# Design review: a minibinder against C-lysozyme inhibitor

The target was C-lysozyme inhibitor from Alphaproteobacteria.

Target sequence: MRLASLALVLMTAAANAQDAPRTLSTYLAEPEWAARFDRLFADMSKPDWLARATEGEQVDVTLDGKPFSVLFACKQHDCGAHQMAVLFDNDTMYALQLETDYNSPHEALTWLNIGGGPESIDGKTILYAAMTGSLFNHPDMFDFPAE

Starting binder sequence: MTEREEIEREVLDDIKEVVQEYKGEDPDKIRRKIFRKFLSETDDRRKLQAVFEIVFDPEAFERILKA

Backbone model:
């Protein structure tokens, strides 16, 4: 029988290991996760600024009653003009990319792998809230049950 | 009045319309209806920014719910 004190030590060690940075760059270092991320872009190129991005820590949300994770990154020294938010679980990955066209007054939003039914609107809400900062300031407001 | 302020006014009027339609419902449910309306109707970043700023200001949203 495993001892309760040994289980407590293991939980403490696991908690310390799980306090390691949980950022887009940490996930991109995992080959399988990086392959999922690459597939979001299909025939487009990933932004080159991801290699040196300014990054937020992972925030966990609920989408359609299921646990999802959110990552945010932006271009170092140009964060307002170049942003990426990723919303994912083990089976599903969505993203929102912001790029500024310097030849136009408009910013371009690209929704990656997200569309369809009502749960897609909740996912879009989460992704956009990651870009506005609302997700990080009010994380308890982004728990979307199945309805 | 600035362009931002005009957008905020239009957004606020639309938010009030949703709140009136669902008057008495749980505030979290009303908030979700507001997000669904705007995200289904527009990709305009200025409007979406205004929606998020108004809905996540607790004092402003409470006043809208009570109106």
């Amino acid at each position: 029988m495993r001892l309760a004190s040994l289980a407590l030590v293991l939980m403490t060690a696991a908690a310390n290991a799980q306090d390691a940075p949980r950022t887009l760059s940490t996930y991109l270092a995992e080959p399988e996760w990086a392959a999922r991320f690459d597939r979001l872009f299909a025939d487009m190129s990933k932004p080159d600024w991801l290699a040196r991005a300014t990054e937020g820590e992972q925030v966990d949300v609920t989408l359609d009653g299921k646990p999802f994770s959110v990552l945010f990154a932006c271009k170092q020294h140009d964060c307002g003009a170049h942003q990426m938010a990723v919303l994912f679980d083990n089976d599903t990955m969505y993203a929102l990319q912001l790029e500024t066209d310097y030849n136009s007054p408009h910013e371009a939003l690209t929704w990656l792998n997200i569309g369809g039914g009502p749960e897609s609107i909740d996912g879009k809400t989460i992704l956009y809230a990651a870009m506005t900062g609302s997700l990080f300031n009010h994380p308890d407001m982004f728990d979307f049950p199945a309805e | 009045m600035t362009e931002r302020e005009e957008i905020e006014r239009e957004v606020l009027d639309d938010i009030k319309e949703v709140v009136q339609e669902y008057k008495g419902e749980d505030p979290d449910k009303i908030r979700r209806k507001i997000f669904r309306k705007f995200l289904s109707e527009t990709d305009d970043r200025r409007k979406l920014q205004a929606v998020f700023e108004i809905v996540f200001d607790p004092e402003a949203f409470e006043r809208i719910l009570k109106a």

All structures and binding effects below were computed rather than measured, and are best read as plausible estimates.

## 1. R31K, F52L and F56Y

In the starting binder, Arg31 on helix 2 touched target Met141. On helix 3, Phe52 lay against target Thr125, Tyr128 and Ala129, and Phe56 against target Ser134, His138, Met141 and Phe142. The triple mutant was predicted to bind less strongly than the starting design, which remained the running best. It could not be placed reliably on the target, and no single mutation could be blamed.

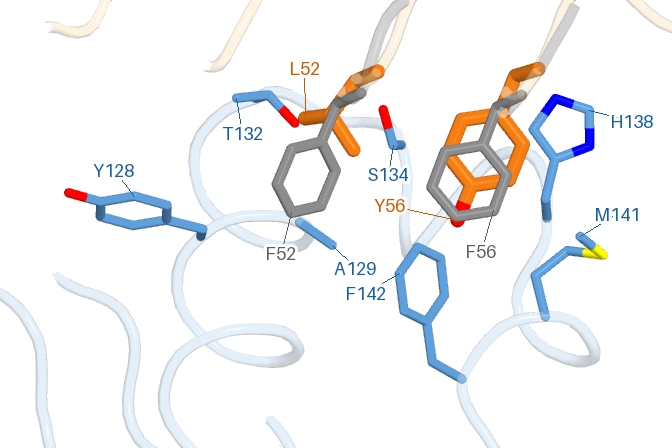
F56Y and F52L near target Tyr128, Ser134 and Phe142, with old side chains gray, new ones orange and target residues blue. The close-ups each come from a single predicted structure, whose polar contacts are dashed; a bond that most other predictions lack is treated as absent in the text.

## 2. F35L

Phe35, on binder helix 2, rested against target Thr125. Introducing F35L greatly increased predicted affinity, and the mutant became the running best. Leu35 kept that contact, while binder Phe56 gained packing against target Thr125 and binder Pro58 against target His138. Losses included the salt bridge from binder Arg36 to target Asp122. The smaller hydrophobic side chain may have let the helices settle more comfortably against the target.

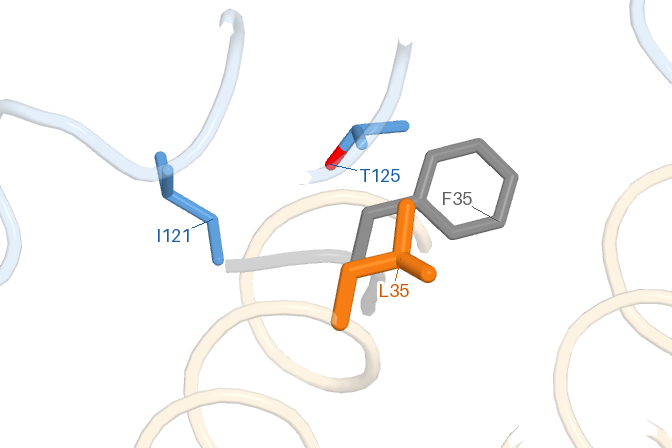
F35L beside target Ile121 and Thr125.

## 3. R31D, R36V and R45E

Binder Arg31 grazed target Met141, and Arg36 touched target Ile121. Arg45, on helix 3, contacted target Leu98 and Tyr128 and formed a salt bridge with Glu107. With all three replaced, the modelled hold on the target was far looser. No dependable binding arrangement emerged. Repulsion between the new Glu45 and target Glu107 was a plausible contributor, although this mutant did not isolate it.

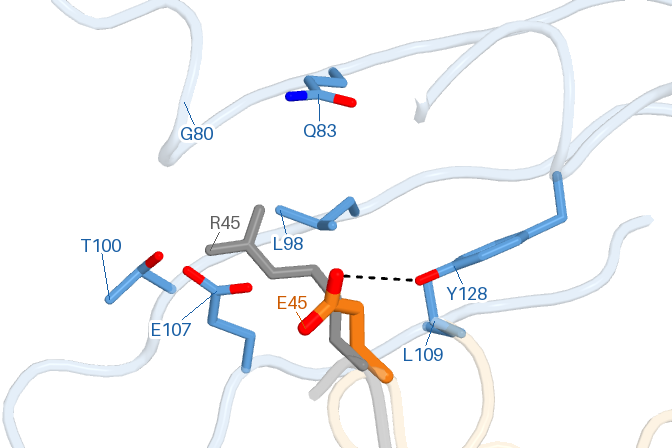
R45E among target Leu98, Glu107, Leu109 and Tyr128.

## 4. L39Q

Leu39, on binder helix 2, nestled among target Trp111, Ile121, Lys124 and Thr125. The predicted effect of L39Q, judged against the running best, was a large reduction in binding. Gln39 still touched Ile121 and hydrogen-bonded to Thr125, but no longer packed against Trp111 or Lys124. A hydrogen bond probably could not repay the lost hydrophobic packing and the cost of taking an amide out of water.

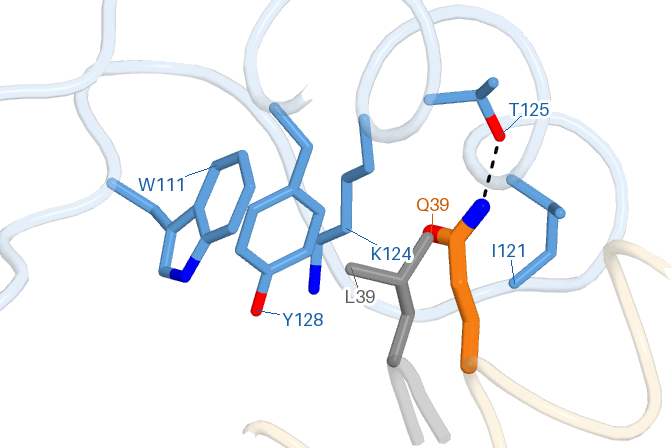
L39Q with target Trp111, Ile121, Lys124 and Thr125.

## 5. L35M, L48F and F56M

Binder Leu35 touched target Thr125, Leu48 on helix 3 touched target Tyr128, and Phe56 lay against target Thr125, Ser134, Met141 and Phe142. With the binder carrying all three mutations, affinity was expected to fall sharply. The mutant's position on the target was uncertain. All three side chains remained hydrophobic, which suggested that shape also mattered at one or more of these sites.

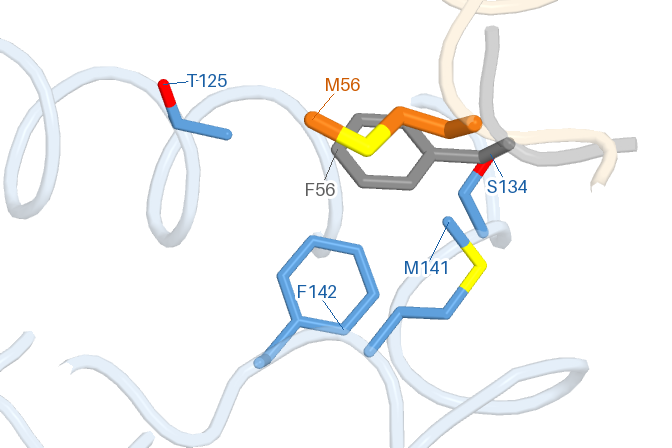
F56M near target Thr125, Ser134, Met141 and Phe142.

## 6. R45K

Binder Arg45 packed against target Leu98, Glu107 and Tyr128, with a salt bridge to Glu107 and a backbone hydrogen bond to Tyr128. R45K seemed to diminish predicted affinity. Lys45 preserved both polar interactions but lost the packing against Tyr128. In this setting, arginine's longer reach and flat guanidinium group probably offered something beyond charge.

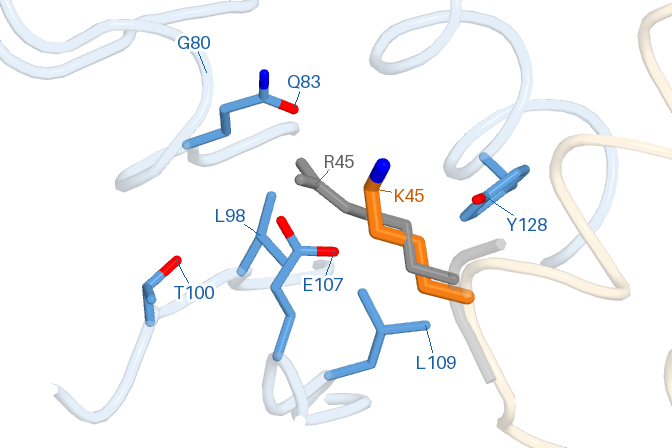
R45K beside target Leu98, Glu107 and Tyr128.

## 7. R31M, L35Q and R36E

Along binder helix 2, Arg31, Leu35 and Arg36 faced target Met141, Thr125 and Ile121 respectively, the first making only slight contact. The mutant was computed to bind far less strongly than the running best. It yielded no trustworthy complex to inspect. A polar residue at position 35 or an acid near target Asp122 could have hurt, but the effects were not separable.

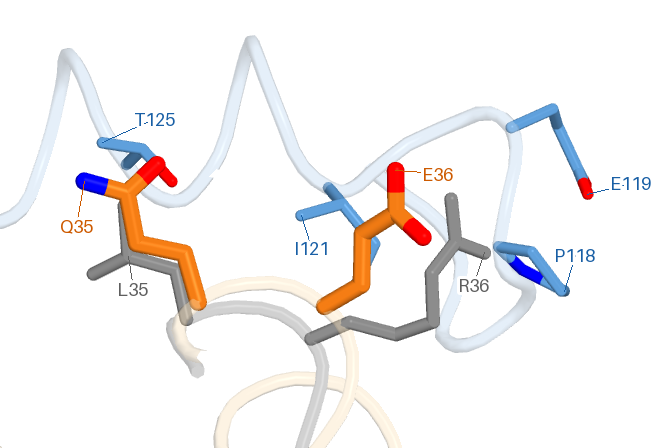
R36E and L35Q near target Pro118, Glu119, Ile121 and Thr125.

## 8. R32I

Arg32, on binder helix 2, formed a salt bridge with target Asp122. Introducing R32I left predicted affinity about unchanged, and the mutation was not kept at this step. Ile32 packed against target Met141, Phe142 and Phe144, while binder Arg36 took over the bridge to Asp122. Binder Leu39, however, lost contact with target Ile121 and Lys124. The gains and losses may have roughly cancelled.

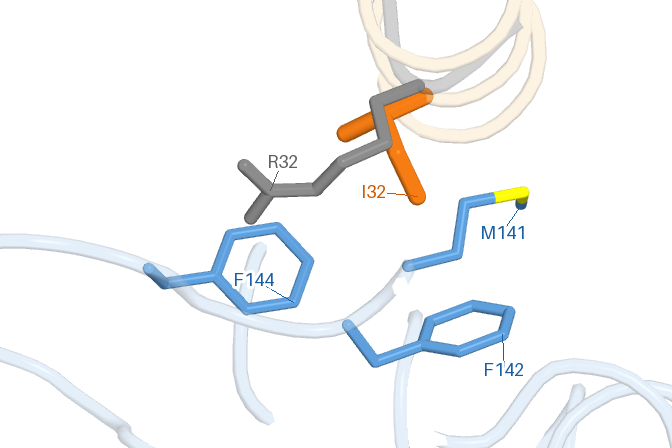
R32I beside target Met141, Phe142 and Phe144, with the old binder laid onto the new pose.

## 9. R45M

Binder Arg45 paired with target Glu107 and lay against Leu98 and Tyr128. With R45M, the binder's predicted hold was looser. Met45 touched all three and added target Leu109, but made neither the salt bridge nor the backbone hydrogen bond to Tyr128. Together with R45K, this suggested that both charge and fit counted here.

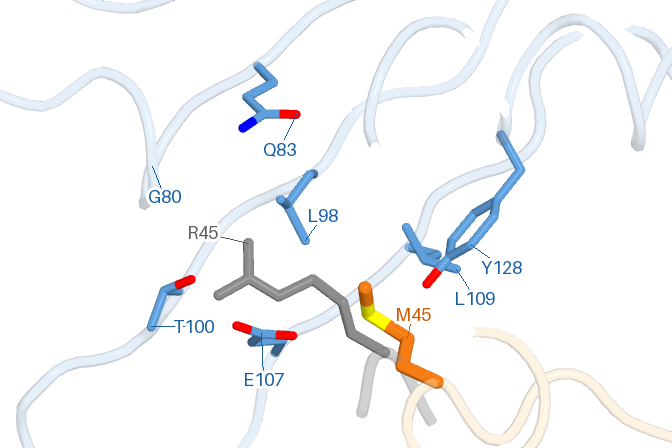
R45M among target Leu98, Glu107, Leu109 and Tyr128.

## 10. R36V, L48Y and F52W

Binder Arg36 touched target Ile121, Leu48 touched target Tyr128, and Phe52 covered target Thr125, Tyr128, Ala129 and Thr132. Against the running best, the computed effect was a large reduction in binding.

Val36 retained its contact, Tyr48 also reached target Leu109 and Trp111, and Trp52 reached target Phe142 and hydrogen-bonded to Ser134. Backbone hydrogen bonds from binder Arg45 to target Tyr128 and from binder Phe56 to target His138 disappeared. The larger rings may have displaced helix 3, although R36V could also have contributed.

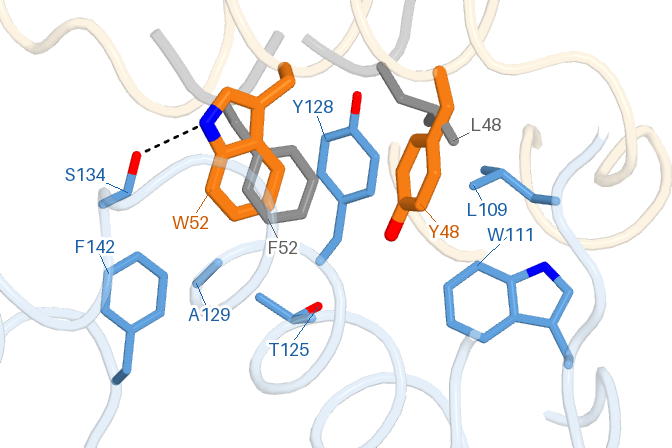
F52W and L48Y near target Leu109, Trp111, Tyr128, Ser134 and Phe142.

## 11. Q49D

Gln49, on binder helix 3, only brushed target Tyr128 and Thr132. With Q49D in place, affinity was expected to rise substantially, making this mutant, which retained F35L, the running best. Asp49 formed a hydrogen bond to Tyr128, with no contact changes elsewhere. Its short carboxylate side chain was probably well placed to accept that bond from the tyrosine hydroxyl.

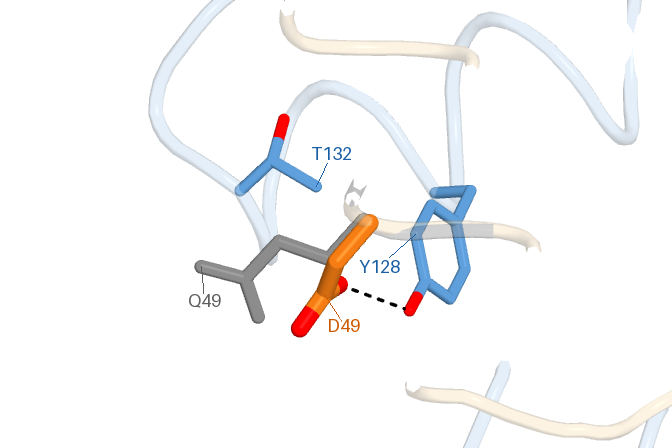
Q49D beside target Tyr128 and Thr132.

## 12. R31K

Binder Arg31 made only glancing contact with target Met141. R31K appeared to diminish modelled affinity. Lys31 packed against Met141, as did binder Asp28 and Arg32. However, Arg32 lost its salt bridge to target Asp122, Leu39 its contact with target Ile121, and Arg45 its backbone hydrogen bond to target Tyr128. Closer packing around Met141 apparently came at the expense of more useful interactions.

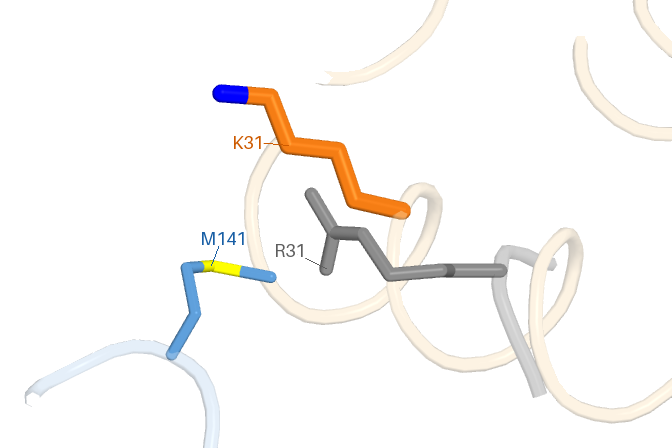
R31K next to target Met141.

## 13. K23R

Lys23 sat in a binder loop with no persistent target contact. The K23R mutant was predicted to bind about as strongly as the running best, and was not carried forward. Arg23 did not engage the target either, so an exchange that preserved charge presumably had little to affect.

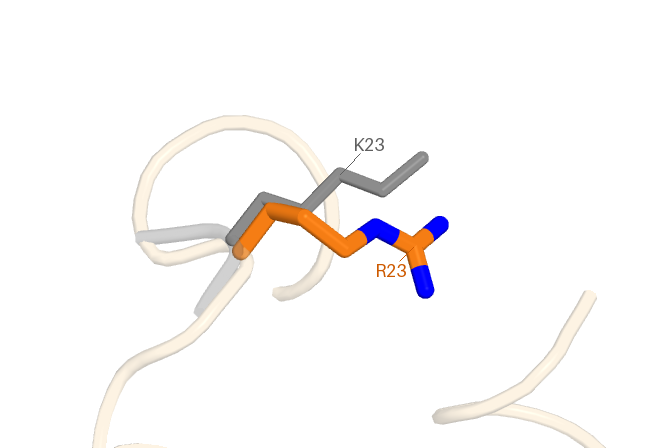
K23R, with no target residue close enough to be drawn.

## 14. L39Q

In the running best, now carrying Asp49, Leu39 still lay among target Trp111, Ile121, Lys124 and Thr125. Introducing L39Q greatly decreased predicted affinity. As in mutant 4, glutamine retained packing only against Ile121 and hydrogen-bonded to Thr125. The same result in two backgrounds strengthened the inference that this site preferred a hydrophobic side chain.

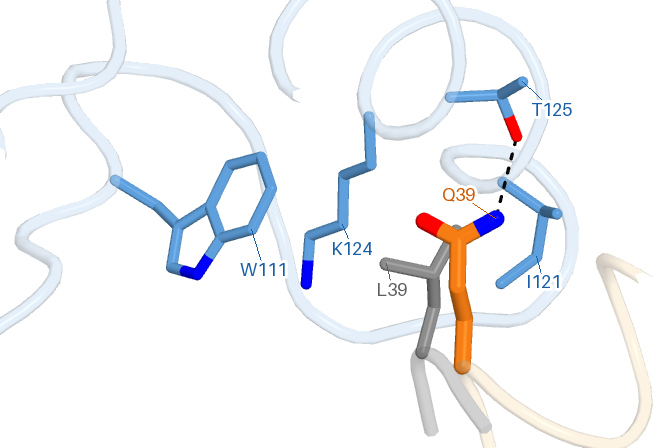
L39Q among target Trp111, Ile121, Lys124 and Thr125.

## 15. R32I, R45K and V51A

Binder Arg32 formed salt bridges with target Asp122 and Glu147. Arg45 paired with target Glu107, touched Leu98, and made hydrogen bonds with Tyr128 and the Gly80 backbone. Val51, on binder helix 3, had no lasting target contact. With these mutations the modelled hold was tighter, and all three entered the running best.

Ile32 packed against target Met141, Phe142 and Phe144, and binder Arg36 bridged to target Asp122. Lys45 kept the Glu107 salt bridge and touched target Leu98 and Leu109, while Ala51 stayed off the interface. Alone, R32I had been neutral and R45K unfavorable, both before Q49D. The gain might therefore have depended on their combination, on Asp49 or on V51A, and the contacts did not settle which.

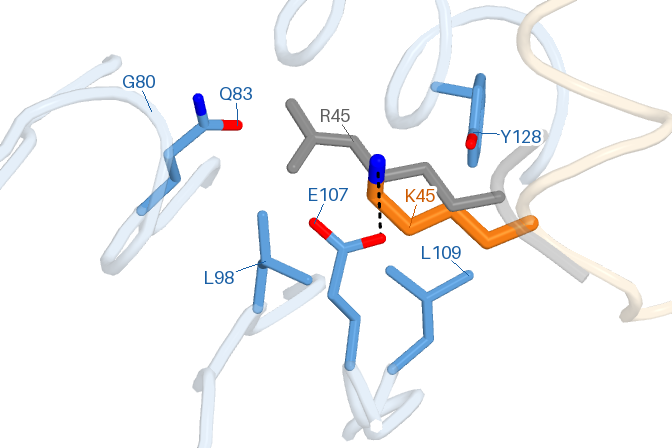
R45K with target Gly80, Leu98, Glu107, Leu109 and Tyr128.

## 16. F52L

Binder Phe52 now covered target Tyr128, Ala129, Thr132 and Ser134. The predicted effect of F52L, relative to the running best, was a large reduction in binding. No convincing placement on the target was found. Leucine probably lacked the broad, flat surface needed to span this stretch of target helix.

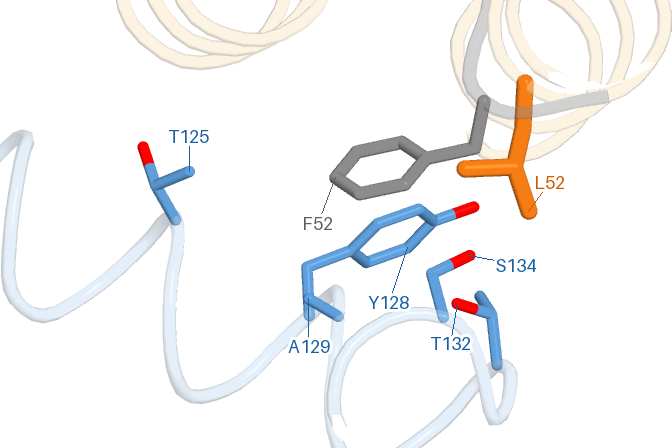
F52L near target Tyr128, Ala129, Thr132 and Ser134.

## 17. F52V

This mutation replaced the same binder ring, lying across target Tyr128, Ala129, Thr132 and Ser134. For a binder carrying F52V, affinity was expected to fall steeply. Val52 reached only Tyr128 and Thr132. Binder Leu39 also lost target Lys124, and binder Phe56 lost target Phe142. Like leucine, valine likely left the site underfilled.

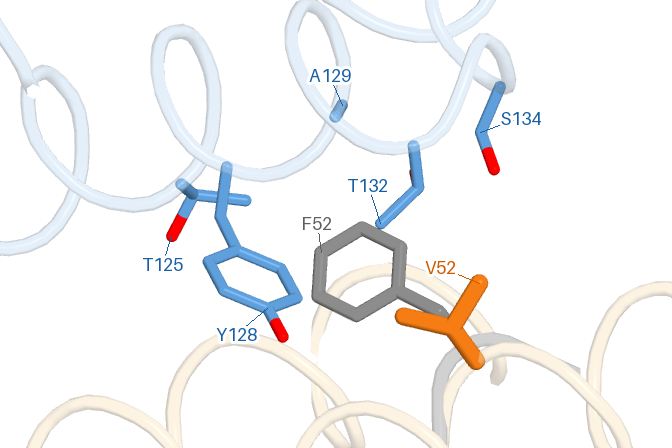
F52V beside target Tyr128, Ala129, Thr132 and Ser134.

## 18. D14E, I32R and K45R

Asp14, on binder helix 1, had no regular target contact. Ile32 lay against target Met141, Phe142 and Phe144, and Lys45 against target Leu98, Glu107 and Leu109. Together, the mutations seemed to diminish predicted affinity greatly.

Glu14 stayed off the interface and both arginines recovered their earlier polar contacts. Binder Asp28 and Arg31 lost target Met141, and binder Arg36 lost its bridge to target Asp122. Since Ala51 remained, the result hinted that Ile32 and Lys45 were useful together, though an effect of D14E could not be excluded.

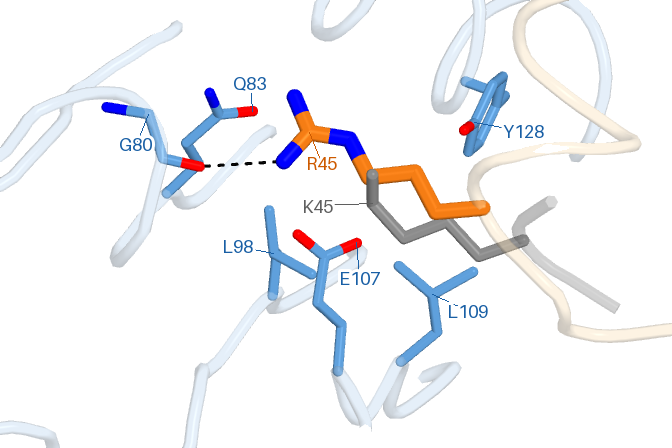
K45R among target Gly80, Leu98, Glu107 and Tyr128.

## 19. R36H

Binder Arg36 touched target Ile121 and Phe144 and formed a salt bridge with Asp122. The R36H mutant was predicted to bind about as strongly as the running best, and was not adopted. His36 packed against target Ile121 and Thr125 and hydrogen-bonded to Asp122, probably an adequate substitute for the arginine's interactions.

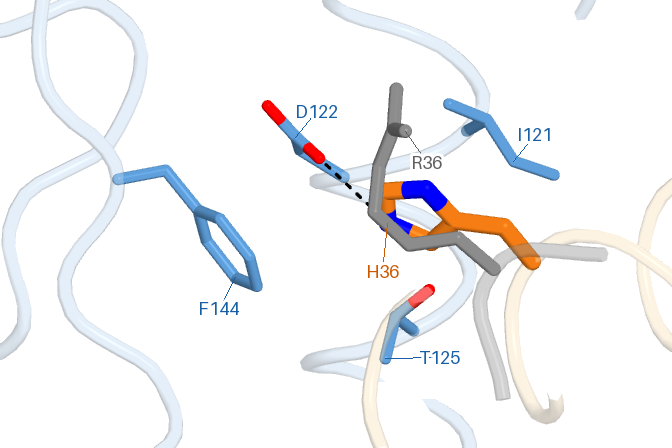
R36H near target Ile121, Asp122, Thr125 and Phe144.

## The final design and what the target favored

The overall best was mutant 15, which carried R32I, F35L, R45K, Q49D and V51A. It was predicted to bind far more strongly than the starting design, and its interface was modelled with confidence.

Final binder sequence: MTEREEIEREVLDDIKEVVQEYKGEDPDKIRIKILRKFLSETDDKRKLDAAFEIVFDPEAFERILKA

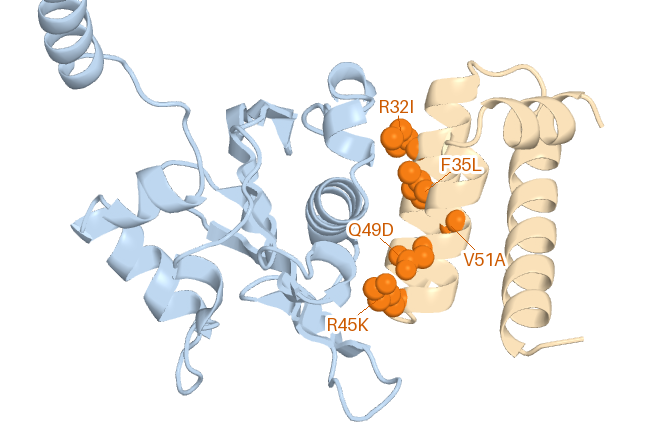
The whole final complex, with the target pale blue, the binder pale orange and side chains that differ from the start as orange spheres.

Binder helices 2 and 3 carried the interface. The predictions favored leucine at 39 against target Trp111 and Lys124, phenylalanine at 52 across target Tyr128, Ala129, Thr132 and Ser134, and leucine over phenylalanine at 35. Binder Ile32 and Phe56 covered the hydrophobic patch around target Met141 and Phe142, and binder Leu48 met target Tyr128. Support for these three was weaker, since Ile32 was favored only in combination and positions 48 and 56 were never changed alone.

Among polar contacts, the predictions favored aspartate at 49 for target Tyr128 and a positive charge at 45 for target Glu107. Arginine was preferred there in the direct comparison, although lysine belonged to the best combination. At 36, either arginine or histidine could serve target Asp122. Binder Asp43, never mutated, added polar contacts with target Trp111 and Lys124.

The predictions argued against glutamine at 39, smaller aliphatic residues at 52, lysine at 31 and loss of the charge at 45. They also disfavored the combinations that put acids at 31, 36 or 45, or larger rings at 48 and 52, even where those rings made new contacts.